Designing a minibinder against a LysR family regulator

A phenylalanine on the target's last helix, with a second one turn further along, gives this site its most distinctive feature. The rest includes neighbouring helix residues and a strand near the start of the chain. The target is a LysR family transcriptional regulator from Marinilabiliales, possibly just one domain of it.

Target sequence: MTEVELHIHVNKDGKLLVTPERIHLLRLIEETGSLLTASKQVGVSYNKAWKMIDAMNSISSSPVVSKQRGGSGGGGAVVTDFGRLILDEYAVMEKVVSQFTQKFNAEINM

The starting binder has 78 residues: DIEEIVVDLHVRRDRGDPELREILAEEFEALFAELIEVIAEEEDVDPPLEPEAEEVVDGDGGDVYVRYRFRYERPRRR

Backbone model:
Amino acid sequence: MTEVELHIHVNKDGKLLVTPERIHLLRLIEETGSLLTASKQVGVSYNKAWKMIDAMNSISSSPVVSKQRGGSGGGGAVVTDFGRLILDEYAVMEKVVSQFTQKFNAEINM
Amino acid sequence: DIEEIVVDLHVRRDRGDPELREILAEEFEALFAELIEVIAEEEDVDPPLEPEAEEVVDGDGGDVYVRYRFRYERPRRR
Repeated sequence: MTEVELHIHVNKDGKLLVTPERIHLLRLIEETGSLLTASKQVGVSYNKAWKMIDAMNSISSSPVVSKQRGGSGGGGAVVTDFGRLILDEYAVMEKVVSQFTQKFNAEINM
Repeated sequence: DIEEIVVDLHVRRDRGDPELREILAEEFEALFAELIEVIAEEEDVDPPLEPEAEEVVDGDGGDVYVRYRFRYERPRRR
């Protein structure tokens, strides 16, 4: 039985900016306000989570996540307005891709 | 600023089906056209001229996936 999955990545100036893993991390930072908690739920080390954020911030024209002092959970992380714009745009693309793959998989397995 | 949308198609089946690749190419172009419309909702944004497709075959575990790279040039925001 054939099954197709689609994964969306966005590059800027030839560098990887948006991935499903990075989107998942951003969503969890927004929900929890804690990079440590978000990293645990995504399943990556705290250091890797920071590297993902630093990479996004260095590639994008505006910061995606800003750092805040003194947050509970070991240093606050806040998704910026620009980061929220990225999340919203990705969610629309994710919905289109999901609807397409669901329709395509049903059609090819009939 | 140049932004690229890269969509990885993961096909869970026996590799080397040429008919599936042709079907995917046609359906993928329709998906890309829809994604472009969603992304480029600003009045003065023109759609990209040519999407580029690149096939990537992963031999591990017998899974085959195809990567389509769509280059969308986003003009500077005002």

Every structure and outcome here is a computational prediction, and none comes from an assay. Each trial mutates the running best and is compared with it. Mutations always belong to the binder, and the target's residues are marked as such. At the start, the binder cannot be placed on the target with confidence.

Trial 1. We try E4Q and D8T in the binder's first strand, with L24M in its first helix, and predicted binding holds about steady. Two negative charges go and one greasy side chain replaces another, but the binder still has no reliable placement, so there are no contacts to interpret. The starting design remains the running best.

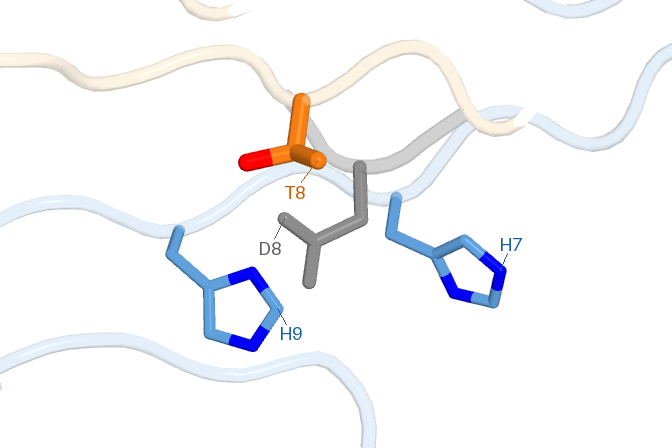
D8T is shown with target H7 and H9, with the old side chain gray, the new one orange and target residues blue, as in all the close-ups. Dashes in these pictures mark polar contacts in a single prediction; the text follows the consensus of the predictions, so the two can differ.

Trial 2. The E3Y variant is predicted to bind far better. The binder now settles into a defined position, with Y3, early in the first strand, lying against target K12. An aromatic ring offers a broad surface to the long hydrocarbon stem of a lysine, which may help anchor this end of the strand. E3Y is carried forward.

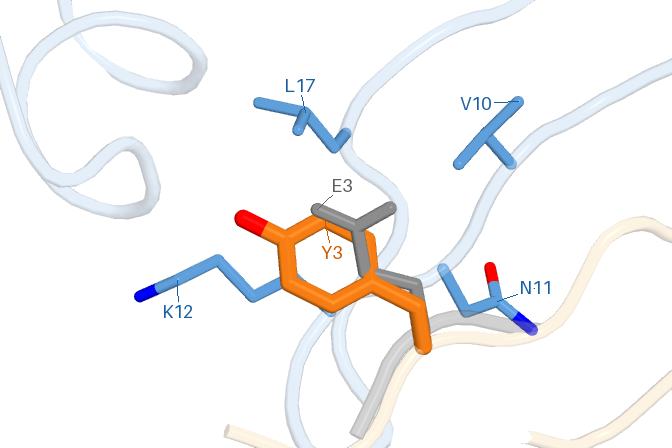
E3Y is shown with target V10, N11, K12 and L17.

Trial 3. The R69L mutation, in the third strand, seems to hurt predicted binding. Arginine only brushes target N11, and leucine makes no lasting contact. Elsewhere, binder I39 gains target M93, but I5 loses target V10 and D14 loses target M1. The cost may be indirect, through a shift in how the binder's sheet sits. R69 stays.

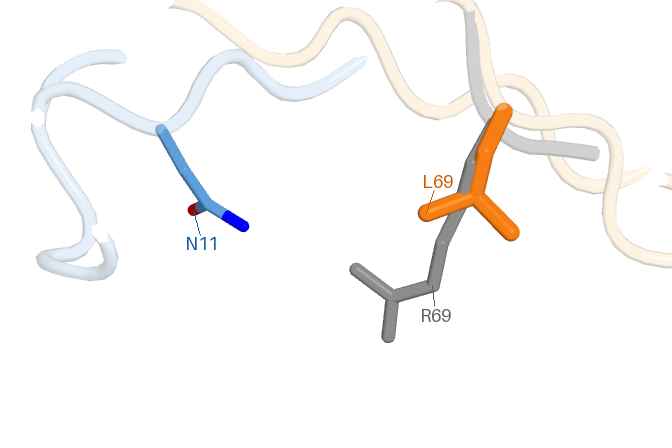
R69L is shown with target N11.

Trial 4. With I5L, I23R and L31V, the binder is predicted to bind more readily. In the first helix, R23 keeps isoleucine's contact with target F104 and adds a salt bridge to target E107. Arginine suits such a border, having a greasy stem and a charged tip. V31 still meets target F100, while L5 only grazes target V10 and M93, where isoleucine sat firmly. Binder R12 also gains contact with target E3 and E5. The salt bridge is an attractive explanation, but no mutation is tested alone. All three enter the running best.

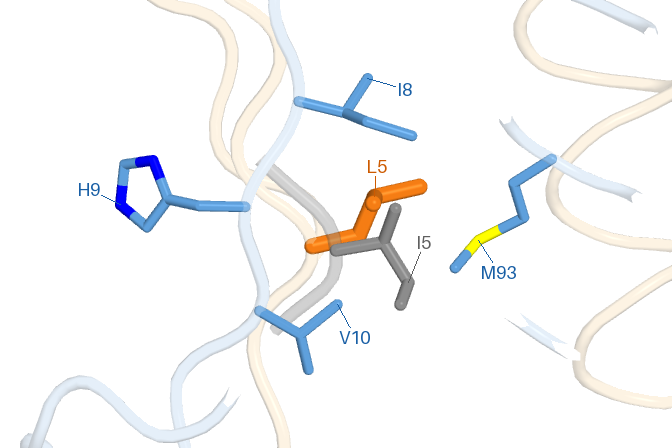
I5L is shown with target I8, H9, V10 and M93.

Trial 5. We try R15Q, in the loop after the first strand, and binding drops in the model. The arginine's light touch on target T2 disappears. Nearby, binder R12 loses its salt bridge to target E5, and R13 leaves target M1. Positive charge in this loop may help it settle beside the acidic start of the target's strand. R15 is retained.

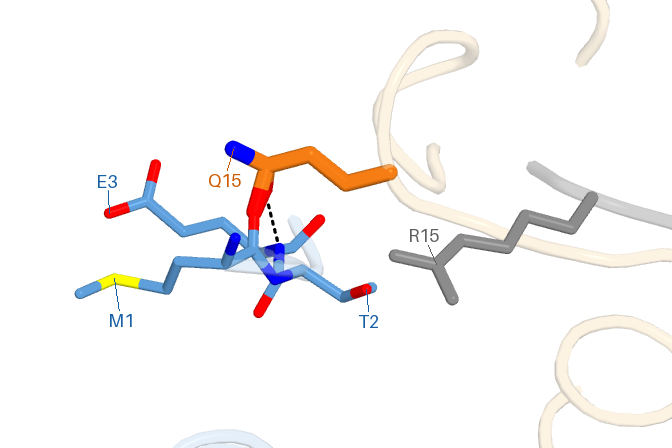
R15Q is shown with target M1, T2 and E3, with the old binder laid onto the new pose.

Trial 6. The variant with V7L, R13A and E27G is predicted to bind worse. Strand residue 7 keeps target I8 but loses target L6. Loop residue 13 gives up target M1 and a backbone hydrogen bond to target T2, though alanine still rests on T2. E27, which lay across target F100 and F104, becomes a glycine that hardly reaches F100. Glycine also tends to weaken helices, but the blame cannot be divided among the three. None is kept.

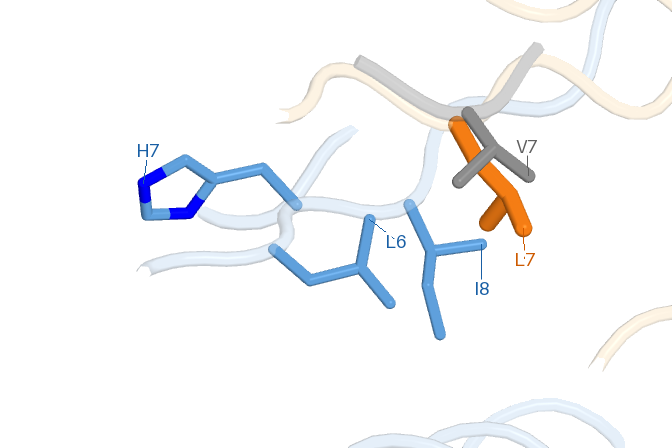
V7L is shown with target L6, H7 and I8.

Trial 7. The E27D mutation seems to hurt predicted binding. Aspartate has the same charge but is one carbon shorter. It escapes the nearby negative charge of target E107 and keeps target F100, yet it no longer reaches target F104. Covering both rings appears to be worth more than relieving the repulsion, and aspartate is also less suited to a helix. E27 stays.

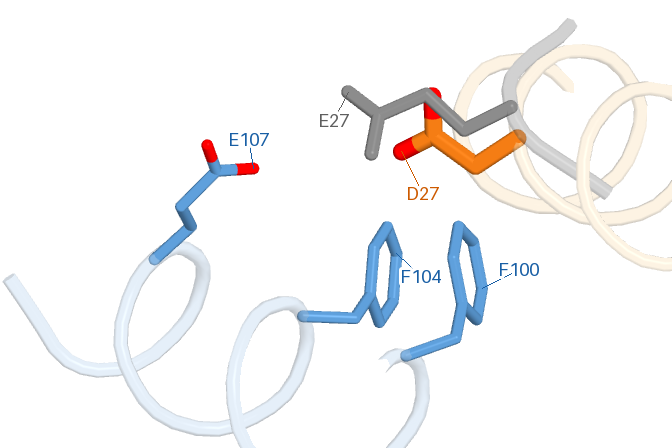
E27D is shown with target F100, F104 and E107.

Trial 8. With L9F, in the first strand, the binder is predicted to bind far less readily. Either side chain rests on target L6, but further along, binder R12 loses its packing on target E3 and E5 and its salt bridge to E5. The ring may fit this spot less well than leucine and so displace the end of the strand. The mutation is discarded.

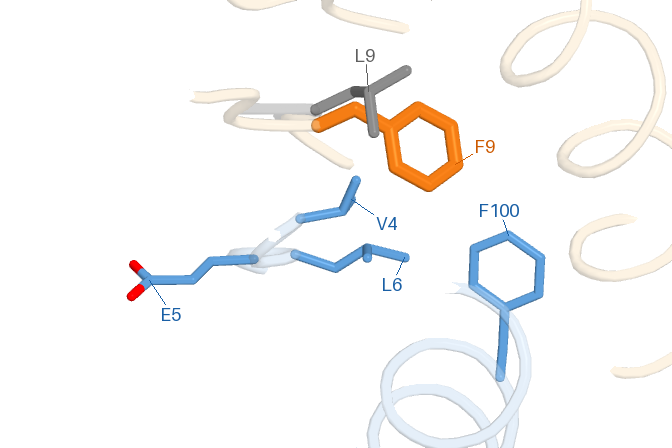
L9F is shown with target V4, E5, L6 and F100.

Trial 9. We try Y3F, E27M and R67K, and modelled binding drops sharply. F3 still lies on target K12 without the hydroxyl. M27 keeps target F104 but loses target F100, and in the third strand K67 loses arginine's faint contact with target H9. Along the first strand, binder V6 leaves target H9, and R12 stops packing on target E3 and E5. No single cause stands out, and the running best is unchanged.

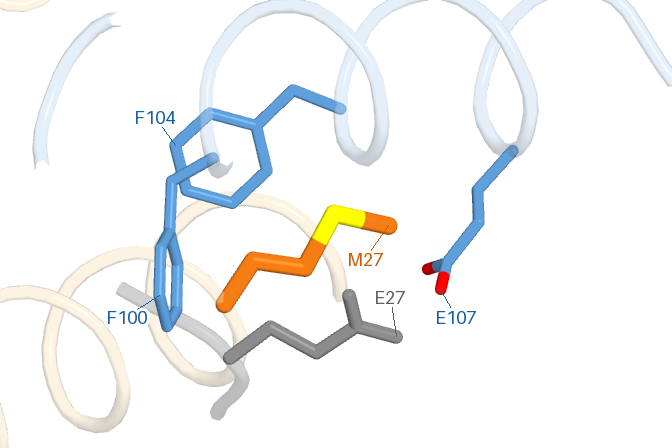
E27M is shown with target F100, F104 and E107.

Trial 10. The variant with E4D, E34N and R74M is predicted to bind far worse. D4 preserves backbone pairing with target N11 but loses a further hydrogen bond to it. In the helix, N34 comes off target V96 and only skims target E89. In the third strand, M74 cannot replace arginine's salt bridge to target E89. The bridge from binder D1 to target K12 also goes. Any of these losses could contribute, and all three mutations are dropped.

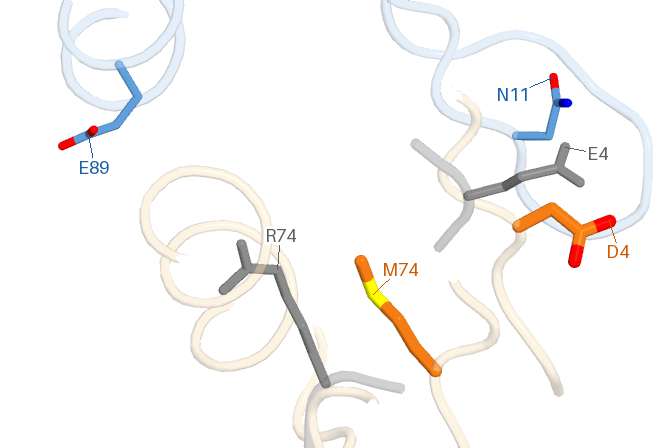
E4D and R74M are shown with target N11 and E89.

Trial 11. The L9M mutation seems to hurt predicted binding. Methionine keeps target L6 and adds target V4, while binder R12 again loses its packing on target E3. An extra contact is therefore no guarantee of improvement. Together with L9F, this suggests that leucine's compact, branched shape matters here. L9 remains.

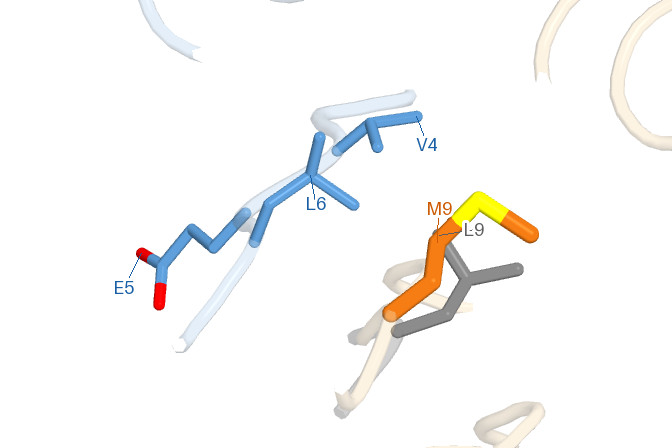
L9M is shown with target V4, E5 and L6.

Trial 12. With F28L, in the first helix, the binder is predicted to bind more readily. Phenylalanine touches target L6, whereas leucine meets both L6 and target F100. Binder V11 gains target V4, although V7 loses target L6 and H10 stops packing on target H7. The smaller side chain probably fits better between the target's strand and helix. F28L is carried forward.

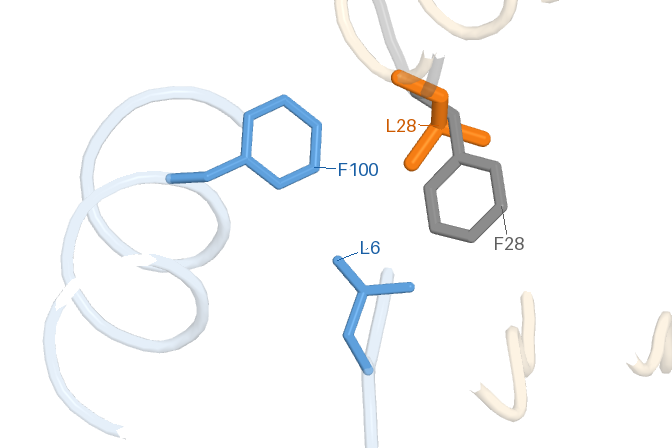
F28L is shown with target L6 and F100.

Trial 13. We try I2G, near the tip of the first strand, and computed binding falls steeply. Backbone pairing with target D13 survives, but a second hydrogen bond to it goes. Binder D1 moves from target K12 toward D13 and loses its salt bridge. Isoleucine favors an extended strand and glycine is very flexible, so the tip probably loosens. I2 stays.

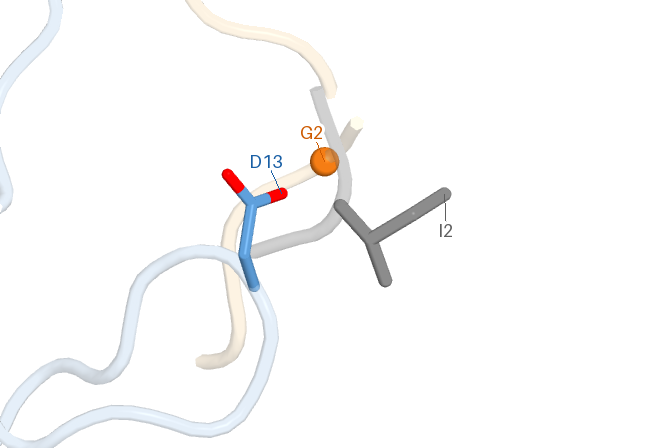
I2G is shown with target D13.

Trial 14. The variant with D14P, V31L and E42I is predicted to bind better. Restoring leucine at helix position 31 extends its contact from target F100 to target V96 as well. In the loop after that helix, I42 rests against target E89, where glutamate had put two negative charges close together. P14 lightly touches target T2 and may stiffen its own loop. Binder L5 gains target I8, while L24 loses target F100 and L28 loses target L6. Better packing and less repulsion are both plausible causes. All three mutations enter the running best.

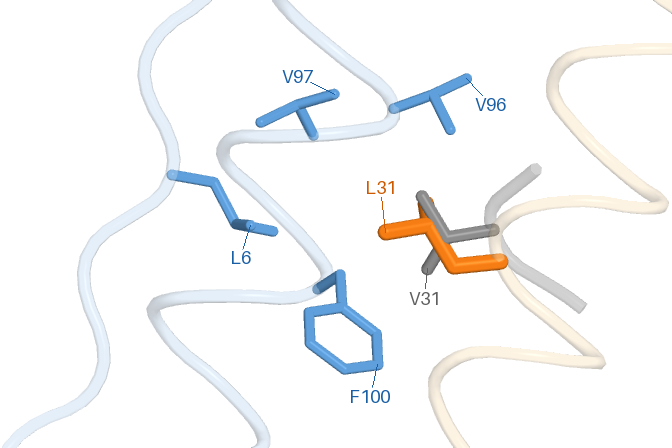
V31L is shown with target L6, V96, V97 and F100.

Trial 15. Together, Y3H, L9A and L35F seem to hurt predicted binding badly. H3 keeps target K12 and adds target V10, but A9 has only glancing contact with target L6 and its neighbours. In the helix, L35 covers target M93, V96 and V97, whereas F35 shifts to target V92 and M93. Both leucine replacements thus give up hydrophobic contacts, a likely cost, though neither is isolated. Nothing is kept.

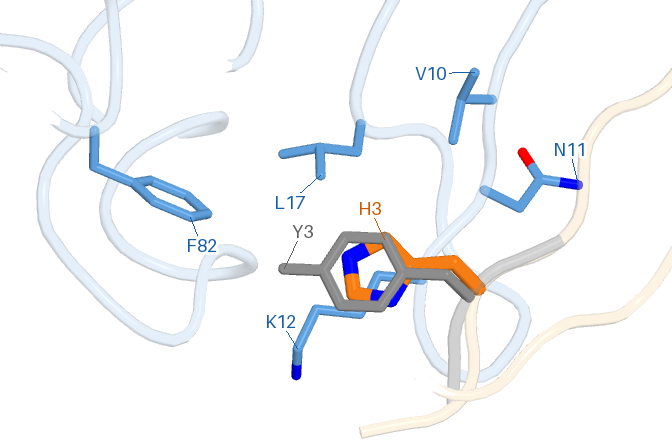
Y3H is shown with target V10, N11, K12, L17 and F82.

Trial 16. With V7L, H10I and D60T, the binder is predicted to bind about as before. L7 adds target V97 to its contacts with target L6 and I8. I10 keeps the backbone pairing with target E5, which needs no particular side chain, and loop residue 60 has no stable contact either way. Binder V11 loses target V4, and R23 loses target F104. Gains and losses may cancel, and the running best stands.

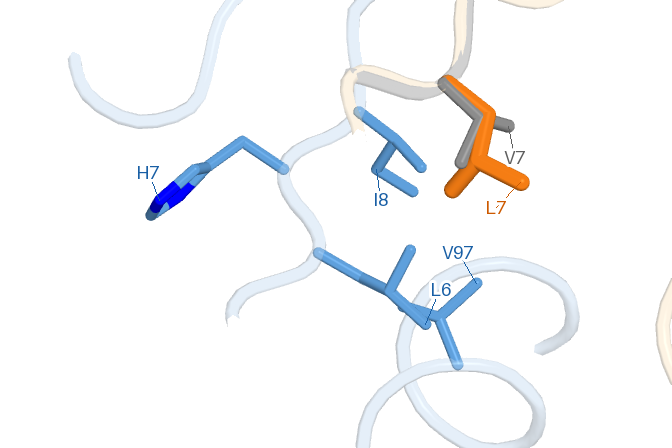
V7L is shown with target L6, H7, I8 and V97.

Trial 17. We try D1G, R13A and G16V, and binding drops in the model. G1 escapes the like charge of target D13 but forfeits both packing and a salt bridge with target K12. A13 again trades a backbone hydrogen bond to target T2 for simple contact, and loop residue 16 stays clear of the target. The lost polar bonds may explain the drop. The set is discarded.

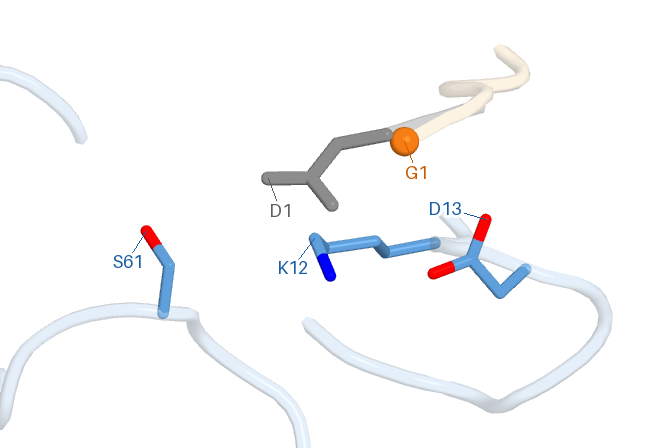
D1G is shown with target K12, D13 and S61.

Trial 18. The I2G variant, now made from the newer running best, is again predicted to bind far worse. This time both hydrogen bonds to target D13 survive, so losing one cannot be the general explanation. What recurs is the broken salt bridge between binder D1 and target K12, consistent with a loosened strand tip. I2 is retained.

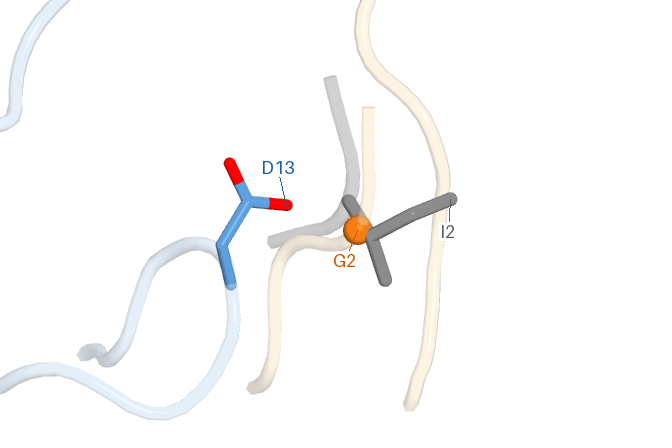
I2G is shown with target D13.

Trial 19. Together, E27G, F32V and D44V seem to hurt predicted binding. G27 again loses target F104 and scarcely meets target F100, while binder R23 also comes off F104. Helix residue 32 and loop residue 44 make no lasting target contact before or after, though they could affect the binder's fold. The result agrees with the other mutations at position 27, without isolating it. None is kept.

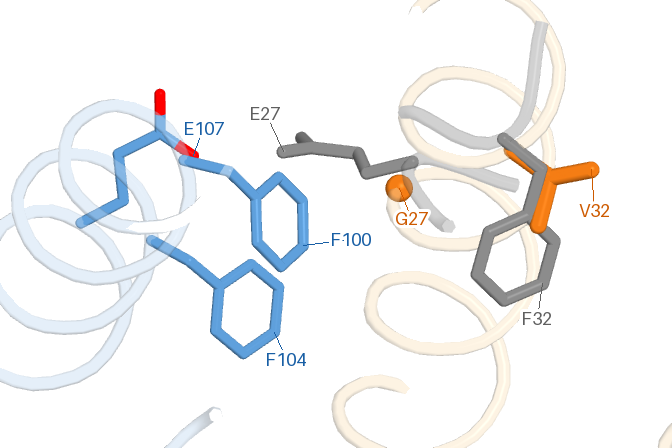
E27G and F32V are shown with target F100, F104 and E107.

The best design overall comes from trial 14. It carries E3Y, I5L, D14P, I23R, F28L and E42I, with position 31 back at its original leucine. It is predicted to bind far better than the start, and its interface is modelled with confidence.

Final sequence: DIYELVVDLHVRRPRGDPELRERLAEELEALFAELIEVIAEIEDVDPPLEPEAEEVVDGDGGDVYVRYRFRYERPRRR

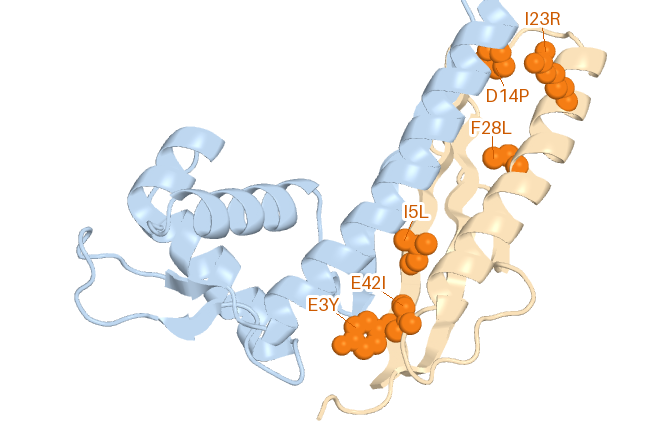
The whole final complex is shown with the target pale blue, the binder pale orange and side chains that differ from the start as orange spheres.

What does this target want from a binder? The predictions favor a strand paired alongside its own, with binder positions 2, 4, 6, 8, 10 and 12 bonding to the backbone of target D13, N11, H9, H7, E5 and E3. At the tip, they favor tyrosine at 3 and an acid at 1 against target K12, with a strand-forming isoleucine between them. Hydrophobic side chains at 5, 7, 9 and 11 line the strand, with leucine preferred at 9.

They also favor a helix that lays leucines at 20, 24, 28, 31 and 35 along the target's hydrophobic face, from M93 through F100 to I108. Position 27 appears to need glutamate's reach across target F100 and F104. Around the edge, the favored design keeps arginine at 15 and 69 and sets R12 near target E3 and E5, R23 against target E107, and R74 and an uncharged I42 against target E89, though the roles of 23, 42 and 74 rest on combined mutations. The predictions argue against glycine at 2, phenylalanine or methionine at 9, phenylalanine at 28, and a shorter side chain at 27.